Side-chain changes in a nanobody directed at a DUF4440 domain-containing protein

The target is a DUF4440 domain-containing protein from Actinomycetes: MVKNQLPDAPTEAVEQIEALFEEIYAAWADNDADAFVASYRDDATVVMPGVYHRNKEEIRASMAAGFRGPLKGSRAVDEPMGIRVLGNGTAIVASKAGILMAGESELPAGREVIATWVLVREDGNWFVASYANAPAH

The starting binder is a nanobody (VHH): EVQLVESGGGLVQPGGSLTLSCAASGSSSRILYIAWYRQAPGKKRELVAGILFNWLILYMDSVKGRFTISRDNAKNSVYLQMNSLRAEDTAVYYCAAQDVSSSDAMYWGQGTLVTVSS

Predicted starting complex, target first:
């Protein structure tokens, strides 16, 4: 008998979502804001403590500014805790993540966030519709 | 637009301490990033410490454990506590900010001089 904490997701959808995350975080490691948001919807939102980005361009501009300054040379680590494919072209991903600054090999204590991603499938491709996070502590 | 007013610079002996303050005003926009930079004579301006997304705290390696950045959101102010100061910390210290509505632009204060000398 098998116990599952989350419903099994279709293998193709989960693989596509994992590939999307790889592209997003590869773009971060390249410090490339245009590539980072390439798979975001035009009306995508980001919500964090004290921050609300209302669309893709605001998200791109925030990341671009970060890559010219405090995020230069940084990369992110992201460990999905669960991927839920809802069957109507929507997926929800819960993850634990953090930012490694240039020269860091381990995530310093107190830098983790817990996040929710809302993804939608359009014309056979997955797009980010919404992202929210908060400090994990 | 955002206006920044720094204070707290001065002359201090090696091993001493100073607290720098930066007050942000003049905009209803939320601050994406607020930080301290410094520039020593003949050197490039460099990030010292910053707060991104209202929670992500960043330090340059040479100041970790000696400097502490903090923020008072009610006063829209950021502070840099500088302990165990060294001659190499001598610089003009600048407060810098970036708001969410104009994330390509950095706003800069006038700078405050910190001199660490015997």
């Amino acid at each position: 008998m098998v116990k599952n904490q989350l419903p099994d997701a279709p293998t193709e959808a989960v693989e596509q979502i994992e590939a999307l995350f790889e592209e997003i975080y590869a773009a971060w490691a390249d410090n490339d804001a245009d590539a980072f948001v390439a798979s975001y919807r035009d009306d995508a939102t980001v919500v964090m403590p004290g921050v609300y980005h209302r669309n893709k361009e605001e998200i791109r501009a925030s990341m671009a500014a970060g890559f010219r300054g405090p995020l230069k040379g940084s990369r992110a680590v992201d460990e999905p805790m669960g991927i839920r494919v809802l069957g109507n072209g929507t997926a929800i991903v819960a993850s634990k993540a953090g930012i490694l600054m240039a020269g860091e090999s381990e995530l310093p204590a107190g830098r983790e966030v817990i996040a929710t991603w809302v993804l939608v499938r359009e014309d056979g491709n997955w797009f980010v519709a919404s992202y929210a996070n908060a400090p994990a502590h | 637009e955002v206006q920044l007013v720094e204070s707290g610079g001065g002359l201090v002996q090696p091993g001493g301490s100073l607290t720098l303050s930066c007050a942000a005003s003049g905009s209803s926009s939320r601050i994406l990033y607020i930080a301290w930079y410094r520039q020593a004579p003949g050197k490039k301006r460099e990030l010292v410490a910053g707060i991104l997304f209202n929670w992500l705290i960043l330090y340059m390696d040479s100041v970790k454990g000696r400097f502490t950045i903090s923020r008072d959101n009610a006063k829209n102010s950021v502070y840099l506590q500088m302990n165990s100061l060294r001659a190499e910390d001598t610089a003009v210290y600048y407060c810098a900010a970036q708001d969410v509505s104009s994330s390509d632009a950095m706003y800069w204060g006038q700078g405050t001089l910190v001199t660490v000398s015997s």

The site combines nonpolar side chains from the target's strands and loops with helical residues such as S62 and R68. In the starting design, the binder's CDR2 loop lies against target M48, V51, P70, L71, M101, R111, V113 and P135. CDR1 meets target S62 and P70, and D104 in CDR3 forms a salt bridge with target R68.

All structures and outcomes described here are computed predictions, untested by experiment. Residues are numbered sequentially along each chain, not by an antibody scheme, and each variant is built from and compared with the best design so far.

1. As a result of S102G in CDR3, predicted affinity increases. The serine has no lasting contact with the target, whereas the glycine grazes target R68, and binder D104 now packs against the same arginine. So faint a contact explains little, but glycine's backbone freedom may help the loop settle around R68. The change is kept.

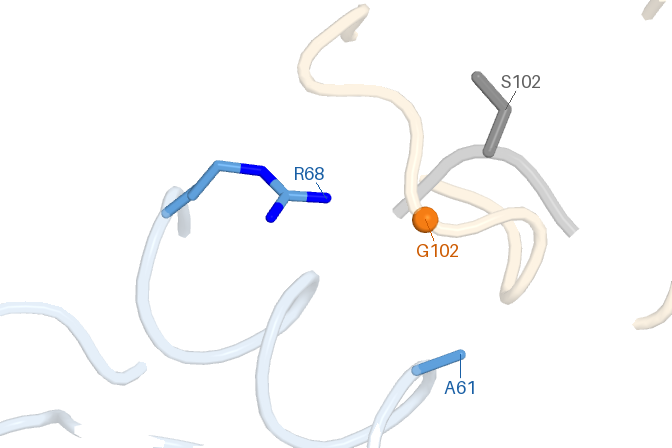
S102G beside target A61 and R68, with the old binder laid onto the new pose, the old side chain gray, the new residue orange and target residues blue. Only one of the repeated predictions is pictured each time, with dashes for its possible hydrogen bonds; a bond that most other predictions lack is treated as absent in the text.

2. Swapped into the best design so far, L32I/F53W boosts modelled binding. In CDR1, residue 32 moves from target A65 to V51, H53 and S62. In CDR2, the tryptophan keeps the phenylalanine's contacts with target M48 and L71, adds W28, M63 and I99, and hydrogen bonds to S62. Its larger ring plausibly fills this nonpolar patch better while supplying a donor that phenylalanine lacks, although the effects of the two changes cannot be separated. Both are carried forward.

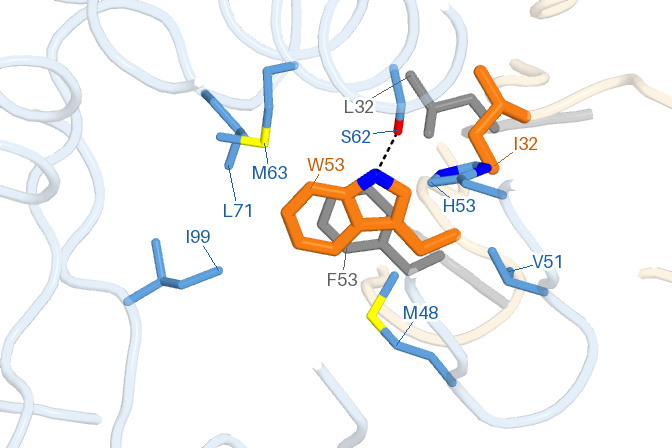
L32I/F53W among target M48, V51, H53, S62, M63, L71 and I99.

3. The Y33F/D104P variant is predicted to bind about as strongly as the best design so far. Either ring at CDR1 position 33 rests on target P70. The proline gives up the aspartate's salt bridges with target R60 and R68 and its backbone hydrogen bond to R68, finding no stable contact instead. Those polar links may be worth little, or the phenylalanine may offset their loss. Neither change is kept.

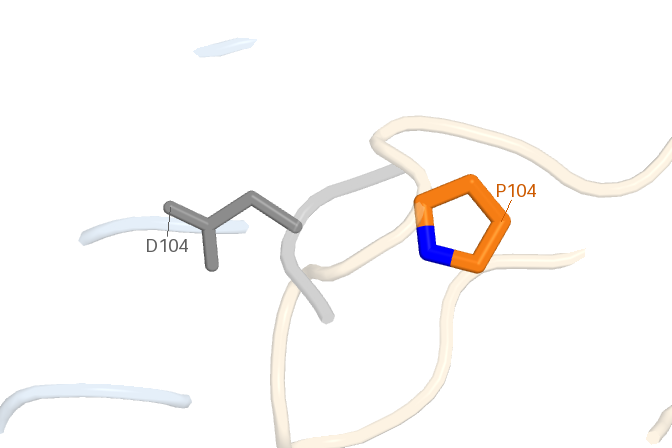
D104P, with the old binder overlaid on the new pose and no target residue near enough to draw.

4. With V100I/M106D in CDR3, computed affinity rises. The valine touches target E58 and S62, the isoleucine only S62. The aspartate replaces an unengaged methionine and forms a salt bridge with target R68. Elsewhere, binder Y33 gains hydrogen bonds to target S62, while binder W53 leaves target W28 and M63. The new charge pair is one possible source of the gain, but neither change is tested alone. Both are retained.

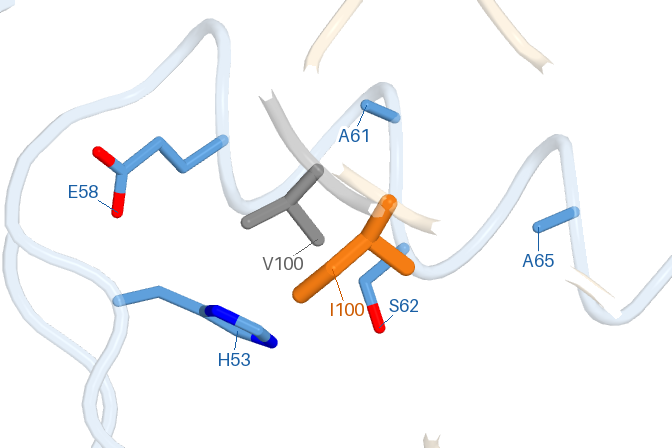
V100I near target H53, E58, A61, S62 and A65.

5. Introducing Y33F/L52K/W53D severely impairs predicted binding. Beforehand, binder Y33 hydrogen bonds to target S62, binder L52 covers target P70 and L71, and binder W53 lies against target M48, V51, L71 and I99. Afterwards, the binder cannot be placed reliably. The cost of burying two charges against a nonpolar surface is a likely cause, though the lost hydroxyl could contribute. The variant is discarded.

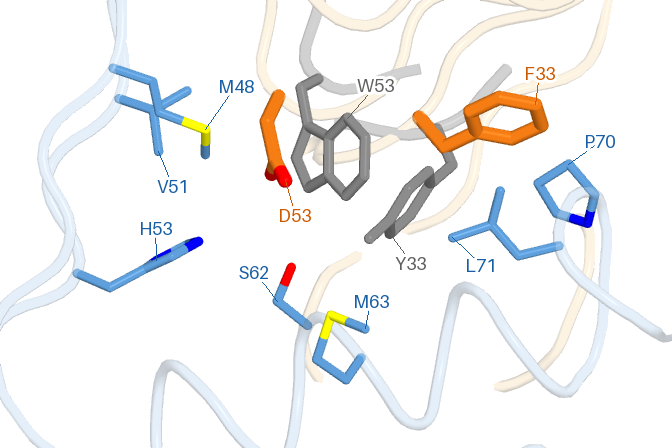
W53D and Y33F with target M48, V51, S62, M63, P70 and L71.

6. The R30D/N54K variant is expected to bind less strongly. Position 30 in CDR1 has no persistent target contact in either form, and position 54 in CDR2 only brushes target G50 before and after. Binder Y33, however, loses its hydrogen bonds to target S62 and its packing on A65, even as CDR2 gains some contacts. The effect may therefore be indirect. The pair is dropped.

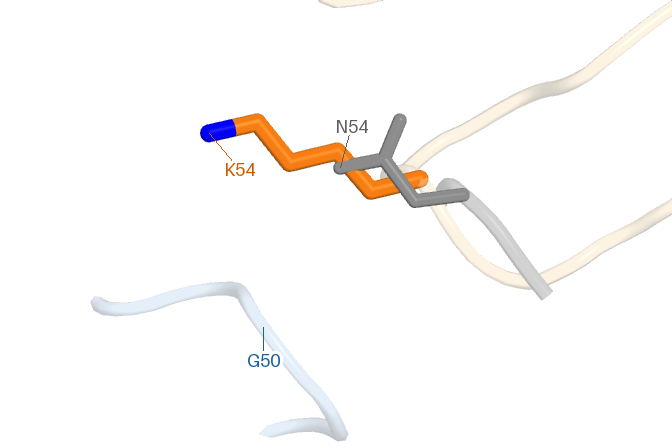
N54K next to target G50.

7. As a result of Y33F/N54K/D104P, modelled affinity increases. The pose shifts: binder F33 keeps only target P70 among the tyrosine's partners, binder K54 settles against target G50, and binder P104 trades the aspartate's salt bridge for packing on target R68 and G69. Each change has appeared in a variant that brought no gain, so their value seems to depend on context. Proline may stiffen CDR3 in a shape suited to the new pose. All three are adopted.

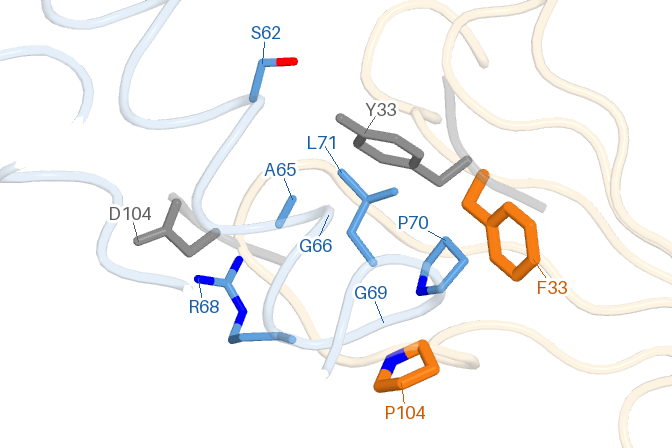
Y33F and D104P with target S62, A65, G66, R68, G69, P70 and L71.

8. Placed in the best design so far, F33Y/D99T/S103D greatly weakens computed binding. The tyrosine sits on target P70 as the phenylalanine does, without recovering its earlier hydrogen bonds, and CDR3 positions 99 and 103 hold no steady contact in either form. Binder I32 loses target S62 and A65, and binder K54 loses target G50. These losses may outweigh the gains, which include a salt bridge from binder D106 to target R68. The changes are rejected.

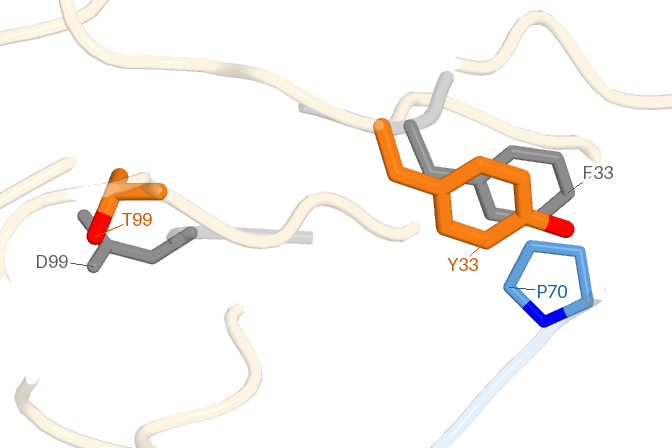
F33Y and D99T, shown with target P70.

9. The K54Y/G102S variant is predicted to bind far less strongly. The tyrosine keeps the lysine's contact with target G50 and also reaches V51. The serine loses the backbone hydrogen bond that glycine now makes to target R68, and merely skims that residue. This agrees with the preference for glycine in variant 1, although the bulky tyrosine may share responsibility. Neither change is retained.

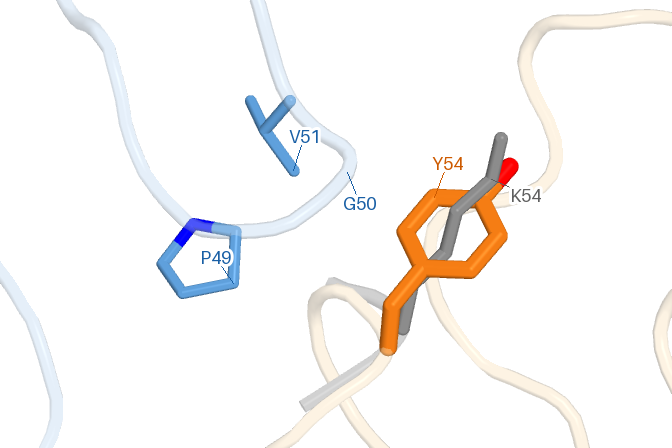
K54Y beside target P49, G50 and V51.

10. Following L58I/Q98V, expected affinity decreases. At CDR2 position 58, isoleucine meets target P70 and M101 just as leucine does. In CDR3, valine touches target A65 but cannot reproduce the glutamine's hydrogen bond to its backbone, and binder I100 also loses its backbone hydrogen bond to target R68. Weaker polar anchoring of CDR3 is the likelier explanation. The variant is set aside.

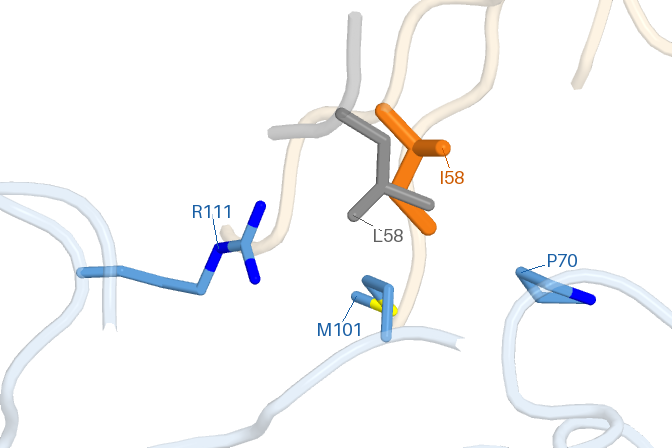
L58I with target P70, M101 and R111.

11. The paired change L56T/P104A sharply reduces modelled binding. In CDR2, the leucine lies across target M101 and R111, whereas the shorter, more polar threonine scarcely reaches R111. The alanine makes a backbone hydrogen bond to target R68 but lacks the proline's packing on R68 and G69. Both loops thus give up close packing, and either loss could account for the result. Neither change is kept.

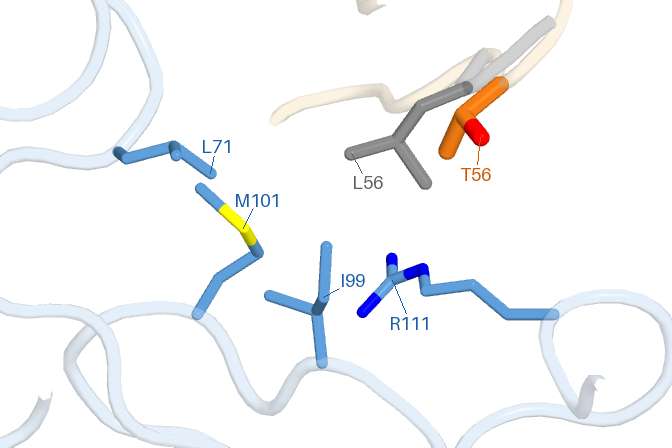
L56T among target L71, I99, M101 and R111.

12. The P104D variant is expected to bind much less strongly. Where the proline fits against target R68 and G69, the aspartate hardly meets R68 and does not recover its former salt bridge. Binder Q98 and I100 also lose their hydrogen bonds to target A65 and R68, respectively. This single change isolates the value of proline in the present design, and suggests that it holds the neighbouring CDR3 residues in place. The proline stays.

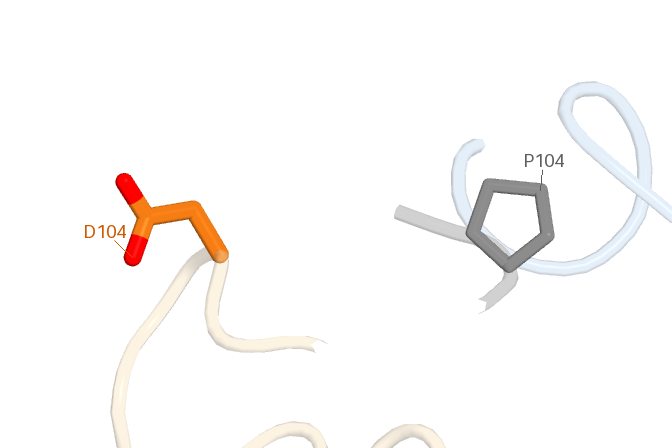
P104D, with the old binder superimposed on the new pose and no target residue close enough to show.

13. As a result of F33Y/D99T/S101R, predicted affinity falls. The ring at binder position 33 remains on target P70. The threonine comes just within reach of target A65 and R68, replacing an aspartate with no stable partner, and binder position 101 grazes target R68 as either serine or arginine. These contacts do not explain the decline, though a positive charge near R68 could be unfavorable. The changes are dropped.

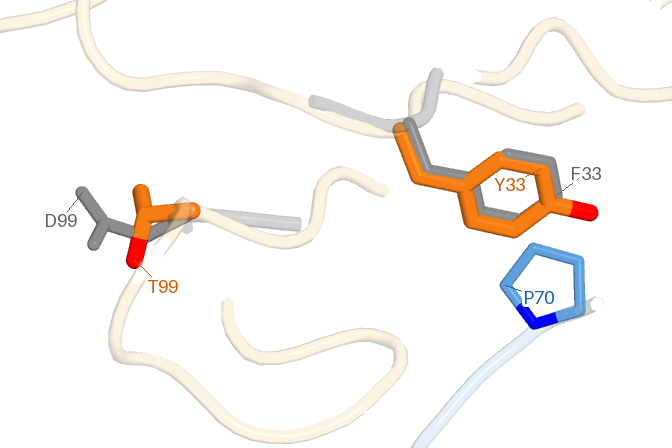
F33Y and D99T in this variant, drawn with target P70.

14. Swapped into the best design so far, I32V/L58Y/I100Y strongly impairs computed binding. The pose shifts, with binder V32 keeping target S62 but losing A65, and binder Y58 keeping target P70 but losing M101. Binder Y100 engages target H53 and E58 in place of the isoleucine's packing on A61 and S62 and backbone hydrogen bond to R68. The two rings may be too bulky for the previous pose, but no single cause is isolated. The variant is discarded.

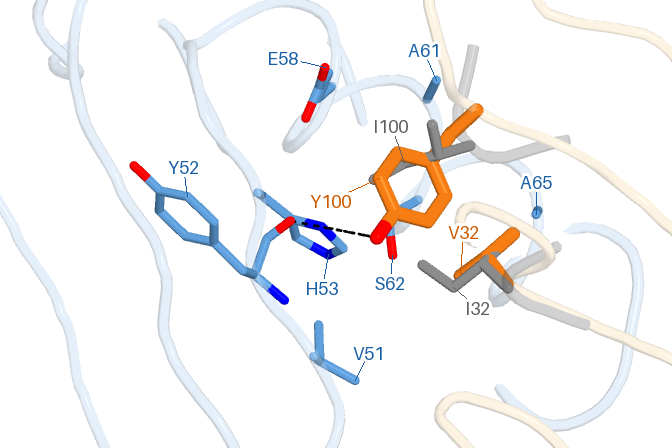
I100Y and I32V near target V51, H53, E58, A61, S62 and A65, with the old binder laid onto the new pose.

15. The S28T/R30D/L58I variant is predicted to bind about as strongly as the best design so far. CDR1 positions 28 and 30 have no lasting target contact before or after, and binder I58 preserves the leucine's packing on target P70 and M101. This tolerance points to Q98V as the more probable cause of the loss in variant 10. The changes are not taken forward.

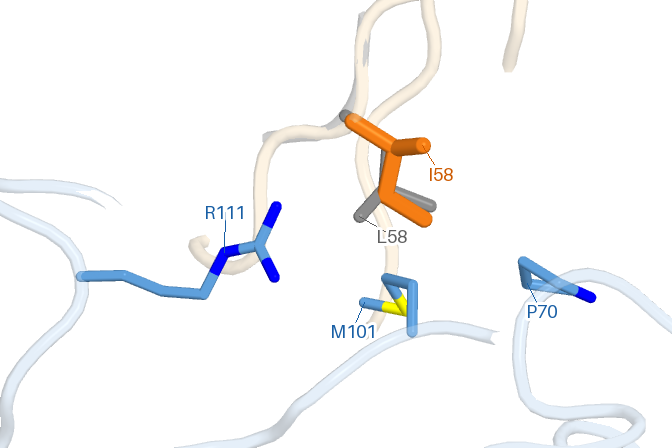
L58I in this variant, beside target P70, M101 and R111.

16. With L52W alone, modelled affinity drops steeply. The leucine in CDR2 fits against target P70 and L71, whereas the tryptophan variant yields no dependable pose. Since both side chains are hydrophobic, size or shape is the likely problem, with too little room for an indole against this target loop. The leucine is retained.

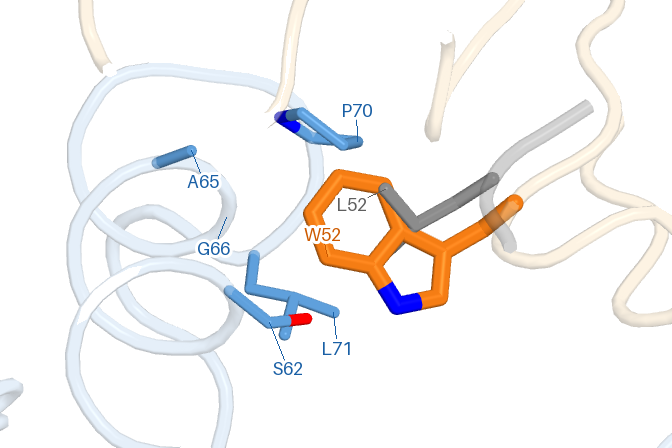
L52W with target S62, A65, G66, P70 and L71.

The best design overall is variant 7, which carries L32I/Y33F/F53W/N54K/V100I/S102G/D104P/M106D. It is predicted to bind far better than the starting design, and its interface is modelled with confidence. Its sequence is: EVQLVESGGGLVQPGGSLTLSCAASGSSSRIIFIAWYRQAPGKKRELVAGILWKWLILYMDSVKGRFTISRDNAKNSVYLQMNSLRAEDTAVYYCAAQDISGSPADYWGQGTLVTVSS

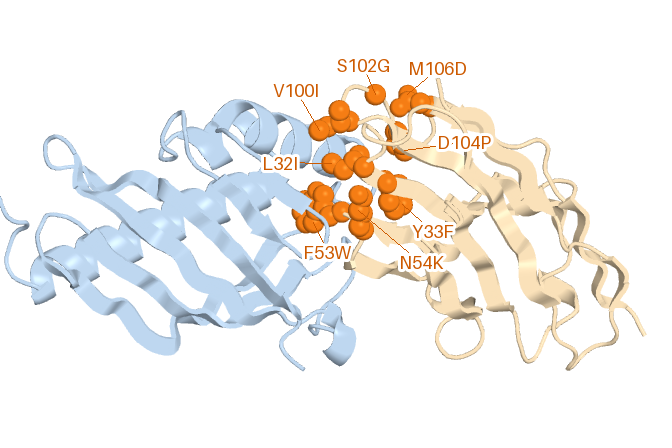
The final complex, with the target pale blue, the binder pale orange and the side chains that differ from the start as orange spheres.

Against this target, the predictions favor a hydrophobic CDR2. Binder W53 covers target M48, M63 and L71, and binder W55, never varied, covers target M48, P49 and V113. Medium aliphatic side chains suit binder positions 52, 56 and 58, which together meet target P70, L71, M101 and R111, and isoleucine appears acceptable at 58. Binder I32, F33 and K54 extend this surface, though each is supported only in combination with other changes.

In CDR3, the predictions favor a close fit along target A61 to G69: a hydrogen-bonding glutamine at binder position 98, isoleucine at 100, glycine at 102 and proline at 104. A salt bridge to target R68 does not suffice, since the one from binder D106 is absent from the final interface and returns in several variants predicted to be weaker. The clearest changes to avoid in the final binder are tryptophan at 52 and aspartate at 104. Combined changes also argue against charges at 52 and 53, a small polar residue at 56, valine at 98 and tyrosines at 58 and 100.